How does a binder grip a surface that offers mostly hydrocarbon, with few polar groups to fix its position? The target here is phosphoheptose isomerase from Candidatus Roizmanbacteria (the sequence may cover just one domain), and the site is a largely nonpolar patch where helices, strands and loops meet. The binder is a nanobody. All structures are computer models, and every effect on binding is predicted from them, not measured.

Target sequence: MQLVEKQIHELGFIVKEKNDTRPWGVYFTFQINSLPAFINEFYHHLDIDTTTTSLSPKLLIIDPGHRLSWQYHNRRVNIWKVIAGEVAIPMNWTDREMPGLHYYPGEVVTIPSGMRHRLTALDTWAIIAEIWQHTDPHNLSNEEDIIRLSDDYGRAGTS

Starting nanobody: QVQLQESGGGLVQAGGSLRLSCAASGGTLFTFYMGWFRQAPGKEREFVAASETSSDSTYYADSVRGRFTISRDNAKNTVYLEMNSLKPEDTAVYYCAALLELDLDTNVERSVLFWGQGTQVTVSS

Computed backbone of the complex, before any changes:
Amino acid sequence: MQLVEKQIHELGFIVKEKNDTRPWGVYFTFQINSLPAFINEFYHHLDIDTTTTSLSPKLLIIDPGHRLSWQYHNRRVNIWKVIAGEVAIPMNWTDREMPGLHYYPGEVVTIPSGMRHRLTALDTWAIIAEIWQHTDPHNLSNEEDIIRLSDDYGRAGTS
Amino acid sequence: QVQLQESGGGLVQAGGSLRLSCAASGGTLFTFYMGWFRQAPGKEREFVAASETSSDSTYYADSVRGRFTISRDNAKNTVYLEMNSLKPEDTAVYYCAALLELDLDTNVERSVLFWGQGTQVTVSS
């Protein structure tokens, strides 16, 4: 992780929070003034509206064979880009989890508010760029906006 | 995307030498080690050697230590494997790899983020 943090700094990203307490791996959040550099690095060919929509840039590092909860959130859209590793991302509008499609480095997946989803690192570490696109400007999304339906680590039913 | 291209494989007599090269293109974000794995027919792929990209640190499997030397040219994003005193048991497809981390006490292959296509090395007796 020290080498990852060094490279984050070299890319011009200013870390707001590092969280290494998640059972699946580590995430970083960045100061909002890093958003233009973050978009330019990971999303440069996408038309992301930075003027009228509140955005929060994040980086996720998922341990091999680990996965996030089967979850949804009500106040944000997630825009995921696979930077490294192969991942599986089941998605459904209902609570029923089905096998997910596999995604590879360079691919982008948009997860609308309310969409049930899960992120799984397959045989290797996975690294995901994430933009939270907040849907309520008067009540920004946060980590408490997560509704977990099932979880490998005993967190299901929590927000 | 990171792409890794190997070269330098071939047929060599036992006791001989070969030099493998691996050039990386397409960016190297979050790849802090570059190195080599190999796979003999009917066997699992195994770690051979790796170099840390930001230091002089090098790492070798016990079976090749003292015979193989890994080096790098950071200006070209290229890693080299000089293989000396080759034995028939070194016969394998050799794969270049870019890795997030290296811990020889674990399954190192799980830290590989990008693989090369492989180059055949054949050592005749």

Residues are numbered sequentially along each chain, not by an antibody scheme. At the start, the nanobody's CDR1 loop lies against the target's N-terminal helix and nearby strands, while CDR3 covers the target's Pro64, Ala84, Pro105 and Trp125. Replacements are always in the nanobody, and each design is compared with the parent, the best design so far.

## Design 1: Glu101Trp/Ser111Tyr

Both original CDR3 residues only graze the target's Trp125. With aromatic rings in their place, the design ranks lower and is dropped. The model cannot place it reliably, so the cause is uncertain, though the added bulk may be hard to accommodate.

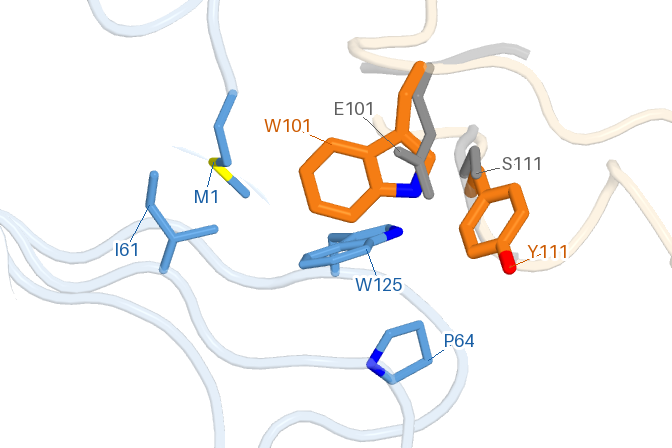
Glu101Trp/Ser111Tyr laid onto the parent's pose near target Met1, Ile61, Pro64 and Trp125, with old side chains gray, new ones orange and target residues blue. These views use one predicted model apiece and draw its polar contacts as dashes; the discussion ignores those that don't recur across predictions.

## Design 2: Arg110Lys

Arg110 in CDR3 rests against the target's Pro64, hydrogen bonds to its backbone, and forms a backbone-to-backbone hydrogen bond with the target's Trp125. Predicted binding is about the same with lysine, and the parent stays. Lysine loses the hydrogen bond to Pro64 but keeps the other interactions, suggesting that arginine's guanidinium group is dispensable.

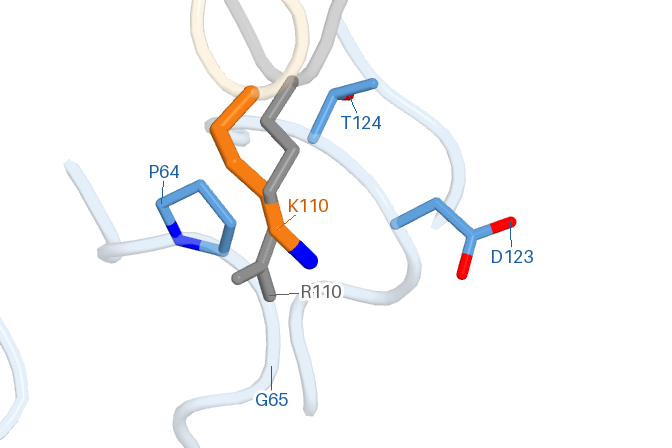
Arg110Lys beside target Pro64, Gly65, Asp123 and Thr124.

## Design 3: Leu29Gln/Leu113Ile

Leu29 in CDR1 touches the target's Gln7, Leu11 and Glu41, and Leu113 in CDR3 touches its Ala84 and Trp125. The pair comes out behind in the prediction and is not kept. No dependable pose emerges, and either the added polarity at 29 or the shifted branch at 113 could be responsible.

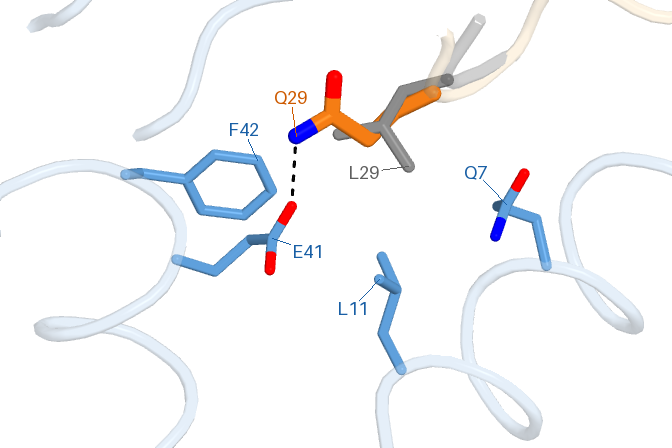
Leu29Gln beside target Gln7, Leu11, Glu41 and Phe42.

## Design 4: Phe30Thr

Phe30 in CDR1 sits among the target's Val4, Gln7, Leu59, Ile83 and Ile127, and its backbone hydrogen bonds to Gln7. Threonine is predicted to weaken binding greatly, so phenylalanine stays. The variant's placement is uncertain, but a small polar side chain probably cannot fill the hydrophobic hollow between helix and strands.

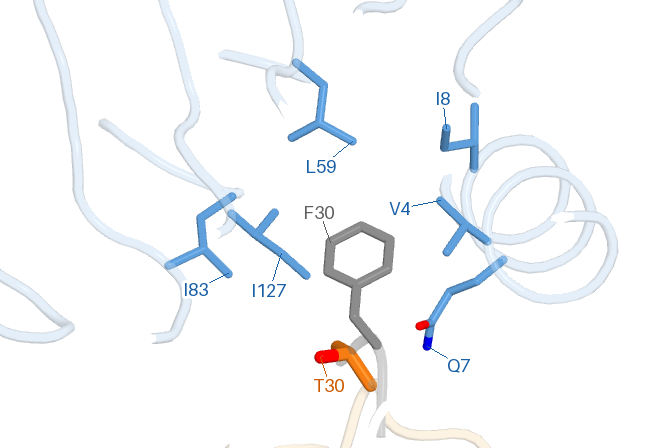
Phe30Thr laid onto the parent's pose among target Val4, Gln7, Ile8, Leu59, Ile83 and Ile127.

## Design 5: Ser54Lys

Ser54 in CDR2 makes no consistent contact with the target. The lysine design ranks lower and is set aside. It has no reliable pose, and the contacts do not explain the loss.

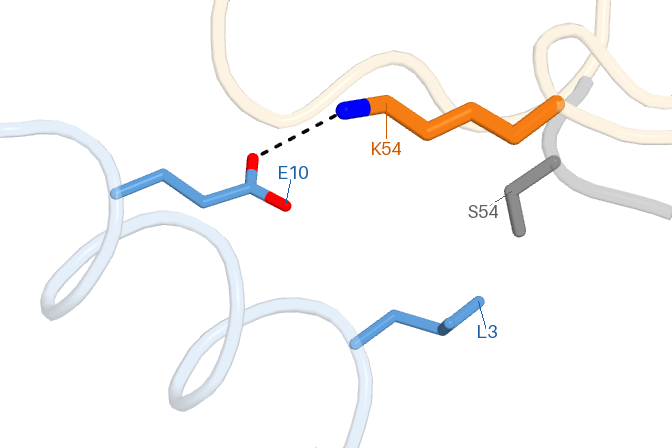
Ser54Lys with target Leu3 and Glu10.

## Design 6: Leu29Ser

This replacement shortens the CDR1 side chain that lies against the target's Gln7, Leu11 and Glu41. Predicted binding is stronger, and the design becomes the parent.

Ser29 itself only brushes the target's Ala84 and Ile127. Its neighbor Thr28, however, now meets the target's Glu41 and Phe42 and hydrogen bonds to Glu41. A small residue at 29 seems to let the loop settle differently, so a replacement can act through the residue next door.

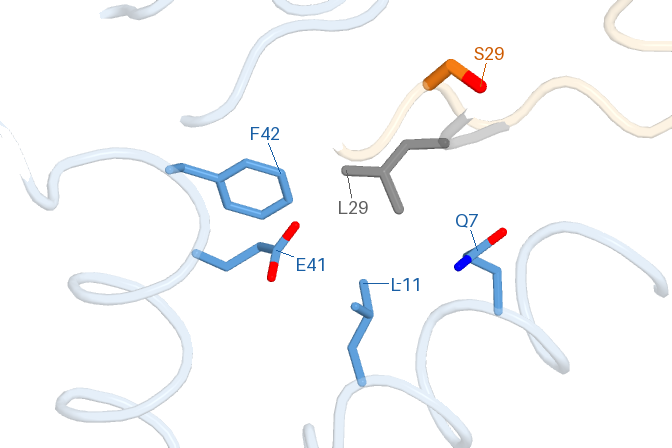
Leu29Ser beside target Gln7, Leu11, Glu41 and Phe42.

## Design 7: Arg110Asn/Ser111Thr

Arg110 engages the target's Pro64 and Trp125, while Ser111 lightly touches Trp125. This design ranks far lower and is discarded. Without a trustworthy pose, one can only suggest that asparagine is too short to lie along Pro64 as arginine and lysine do, or that threonine's branch disturbs the loop.

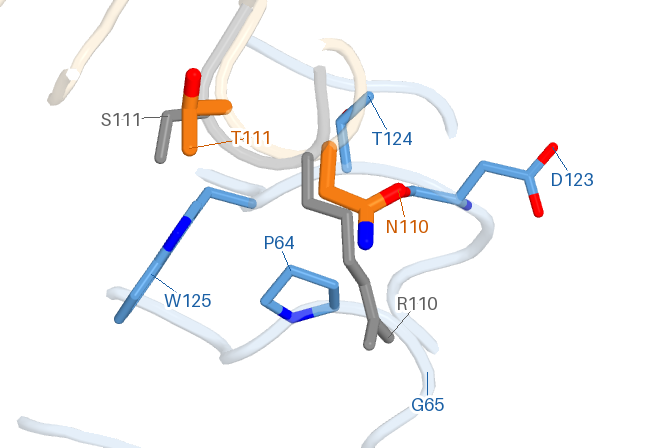
Arg110Asn/Ser111Thr near target Pro64, Gly65, Asp123, Thr124 and Trp125.

## Design 8: Phe32Tyr/Arg110Asn

Phe32 in CDR1 covers Leu3, Val4 and Gln7 on the target's N-terminal helix, and Arg110 again starts against Pro64 and Trp125. Predicted binding is much weaker, so the parent stands. The model finds no convincing placement. Asn110 is common to this loss and the previous one, which casts suspicion on it, but tyrosine's hydroxyl may also contribute.

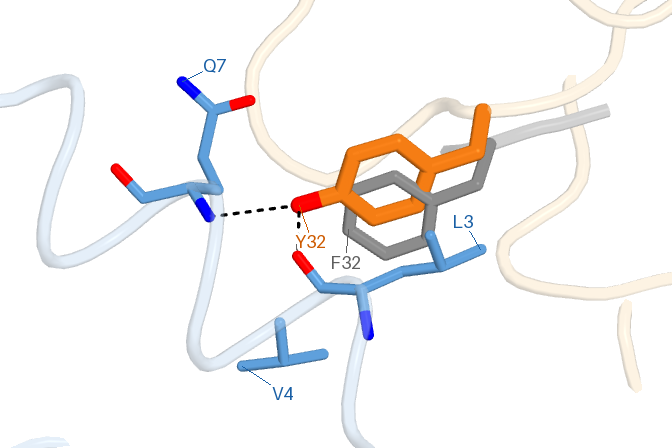
Phe32Tyr beside target Leu3, Val4 and Gln7.

## Design 9: Phe32Ile/Ser111Thr

Here the ring against the target's Leu3, Val4 and Gln7 becomes a branched aliphatic group, and the serine at the edge of Trp125 gains a methyl. The design comes out far behind in the prediction and is dropped. Its pose is unresolved. Isoleucine may cover the helix less well than a flat ring, although Thr111 also appeared in an earlier large loss.

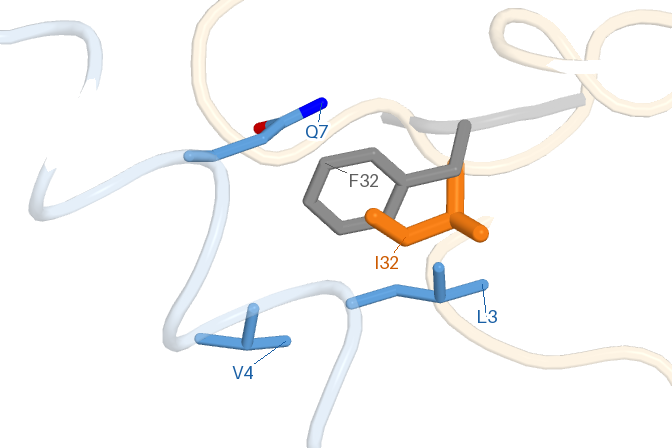
Phe32Ile beside target Leu3, Val4 and Gln7.

## Design 10: Arg110Lys/Val112Ala

Arg110 contacts the target's Pro64 and Trp125, and Val112, also in CDR3, just reaches its Thr124. Together the replacements are predicted to strengthen binding, and both are carried forward.

Lys110 keeps the Pro64 contact and the backbone bond to Trp125, while Ala112 still only skims Thr124. These contacts do not account for the gain. Lysine alone made little difference in an earlier parent, which hints at a role for alanine, but Val112Ala is never tested alone.

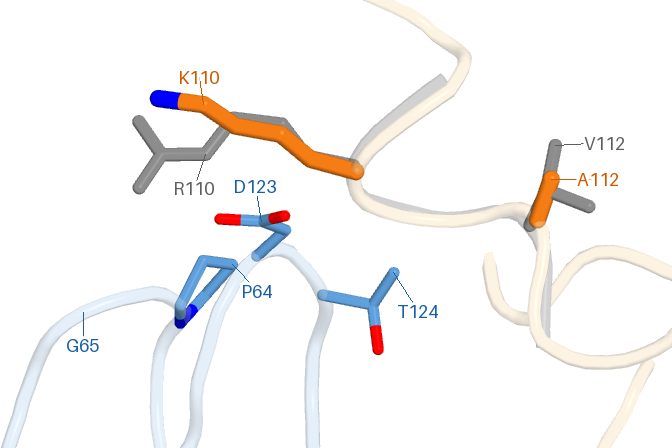
Arg110Lys/Val112Ala near target Pro64, Gly65, Asp123 and Thr124.

## Design 11: Leu100Phe

Leu100 in CDR3 leans on the target's Trp125. With phenylalanine the design ranks higher and takes over as parent.

The ring keeps Trp125 and also reaches the target's Val4, Ile61 and Ile127, while the nanobody's Leu113 picks up Thr124. Phe30 loses its backbone hydrogen bond to the target's Gln7. Filling nonpolar space that leucine could not reach probably outweighs that loss.

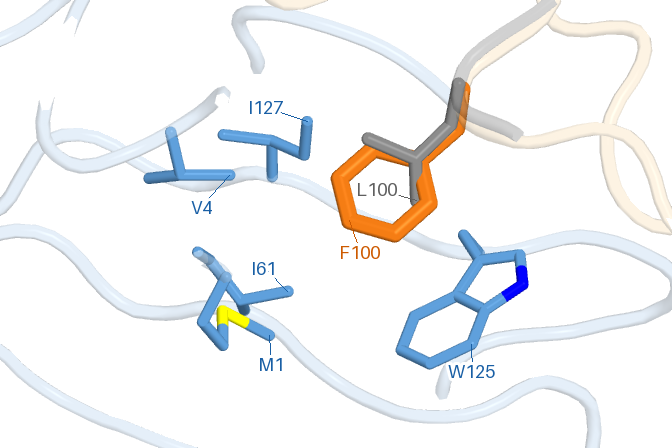
Leu100Phe among target Met1, Val4, Ile61, Trp125 and Ile127.

## Design 12: Leu102Val

Leu102 in CDR3 has no lasting contact with the target. The ranking is essentially unchanged with valine, and leucine is retained. Valine also stays clear of the target, which likely explains the indifference.

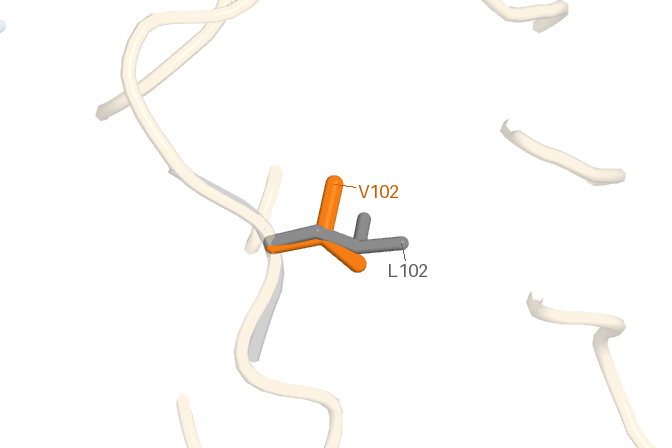
Leu102Val, with no target residue close enough to be drawn.

## Design 13: Glu101Leu/Phe114Trp

In the current parent, Glu101 lies against the target's Trp125, and Phe114 in CDR3 spans its Ala84 and Pro105. Predicted binding is weaker, and neither replacement is kept.

Leu101 meets the target's Leu3 instead of Trp125, and Trp114 keeps Pro105 but loses Ala84. CDR1 is affected too: Thr28 loses Gln7 and its hydrogen bond to Glu41, and Phe30 trades Phe42 for Leu11. One or both replacements may shift the whole nanobody on the site.

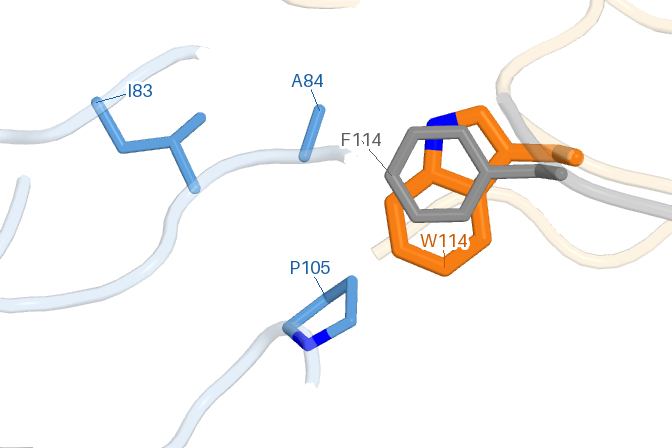
Phe114Trp beside target Ile83, Ala84 and Pro105.

## Design 14: Phe32Thr

The ring covering the target's Leu3, Val4 and Gln7 is now replaced on its own. The design ranks far lower, so Phe32 remains.

Thr32 touches only Leu3, and Thr28 loses Gln7. The backbones of Phe30 and Thr31 gain hydrogen bonds to the target's Gln7, and Phe30 reaches Leu11, but these apparently cannot make up for the ring's coverage of the helix. The earlier losses with isoleucine and tyrosine, though not isolated, are consistent with a preference for phenylalanine.

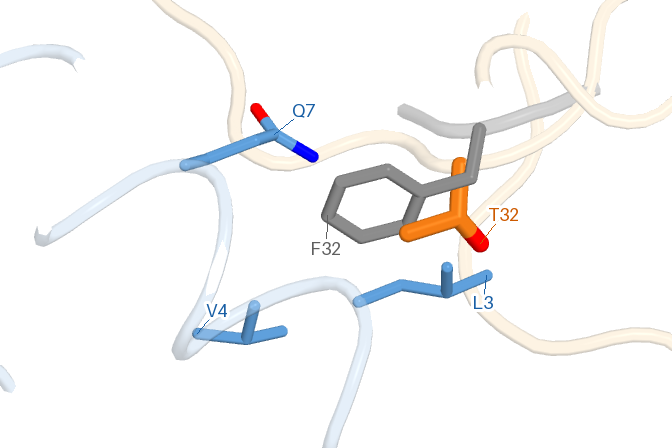
Phe32Thr beside target Leu3, Val4 and Gln7.

## Design 15: Ser29Tyr

Ser29 makes only glancing contact with the target's Ile83, Ala84 and Ile127. Tyrosine comes out behind in the prediction, and serine stays.

Tyr29 lies against the target's Leu11, Glu41, Phe42 and Ile83 and hydrogen bonds to Glu41. Phe30 gains Ile8 and a backbone bond to Gln7 but loses Phe42, while Thr28 loses Gln7 and its own bond to Glu41. As with leucine, a large side chain at 29 seems to displace Thr28, so a well-connected residue need not improve the whole interface.

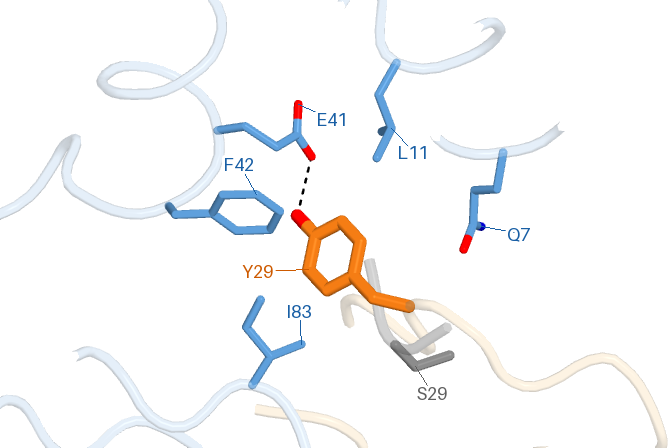
Ser29Tyr among target Gln7, Leu11, Glu41, Phe42 and Ile83.

## The resulting nanobody

The best design overall is design 11, which carries Leu29Ser/Leu100Phe/Arg110Lys/Val112Ala. It ranks far higher than the starting nanobody, and its interface is modelled with confidence.

Final sequence: QVQLQESGGGLVQAGGSLRLSCAASGGTSFTFYMGWFRQAPGKEREFVAASETSSDSTYYADSVRGRFTISRDNAKNTVYLEMNSLKPEDTAVYYCAALFELDLDTNVEKSALFWGQGTQVTVSS

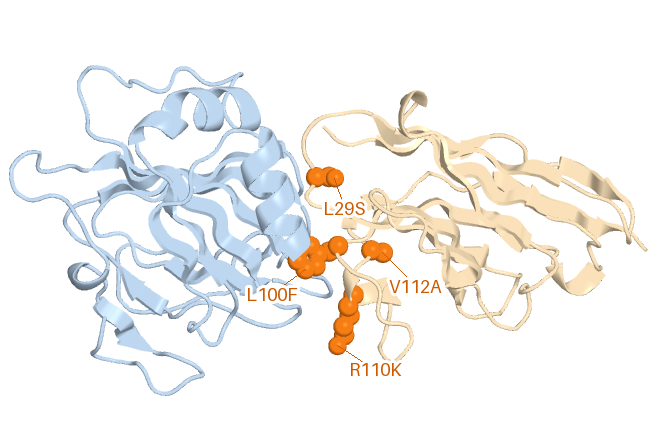
The whole final complex, with the target pale blue, the nanobody pale orange and the side chains that differ from the start as orange spheres.

## What this target wants

The predictions favor phenylalanine at three nanobody positions surrounding the target's Val4. Phe30 reaches into the hollow by Leu59, Ile83 and Ile127, Phe32 covers the N-terminal helix, and Phe100 extends to Ile61 and Trp125. They also favor a small residue at 29, which appears to free Thr28 to hydrogen bond with the target's Glu41.

At 110, a long side chain, lysine or arginine, suits the target's Pro64 while the backbone pairs with Trp125. Alanine at 112 is favored in combination with that lysine. Glu101, Leu113 and Phe114 complete the CDR3 surface and are best retained, though their replacements were tested only in pairs.

The predictions most clearly disfavor threonine in place of the rings at 30 and 32. They also argue against bulk at 29, lysine at 54 and, less certainly, asparagine at 110 or larger residues at 111. Extra contacts or hydrogen bonds are not worth pursuing when they cost the loops their fit to the hydrophobic patch.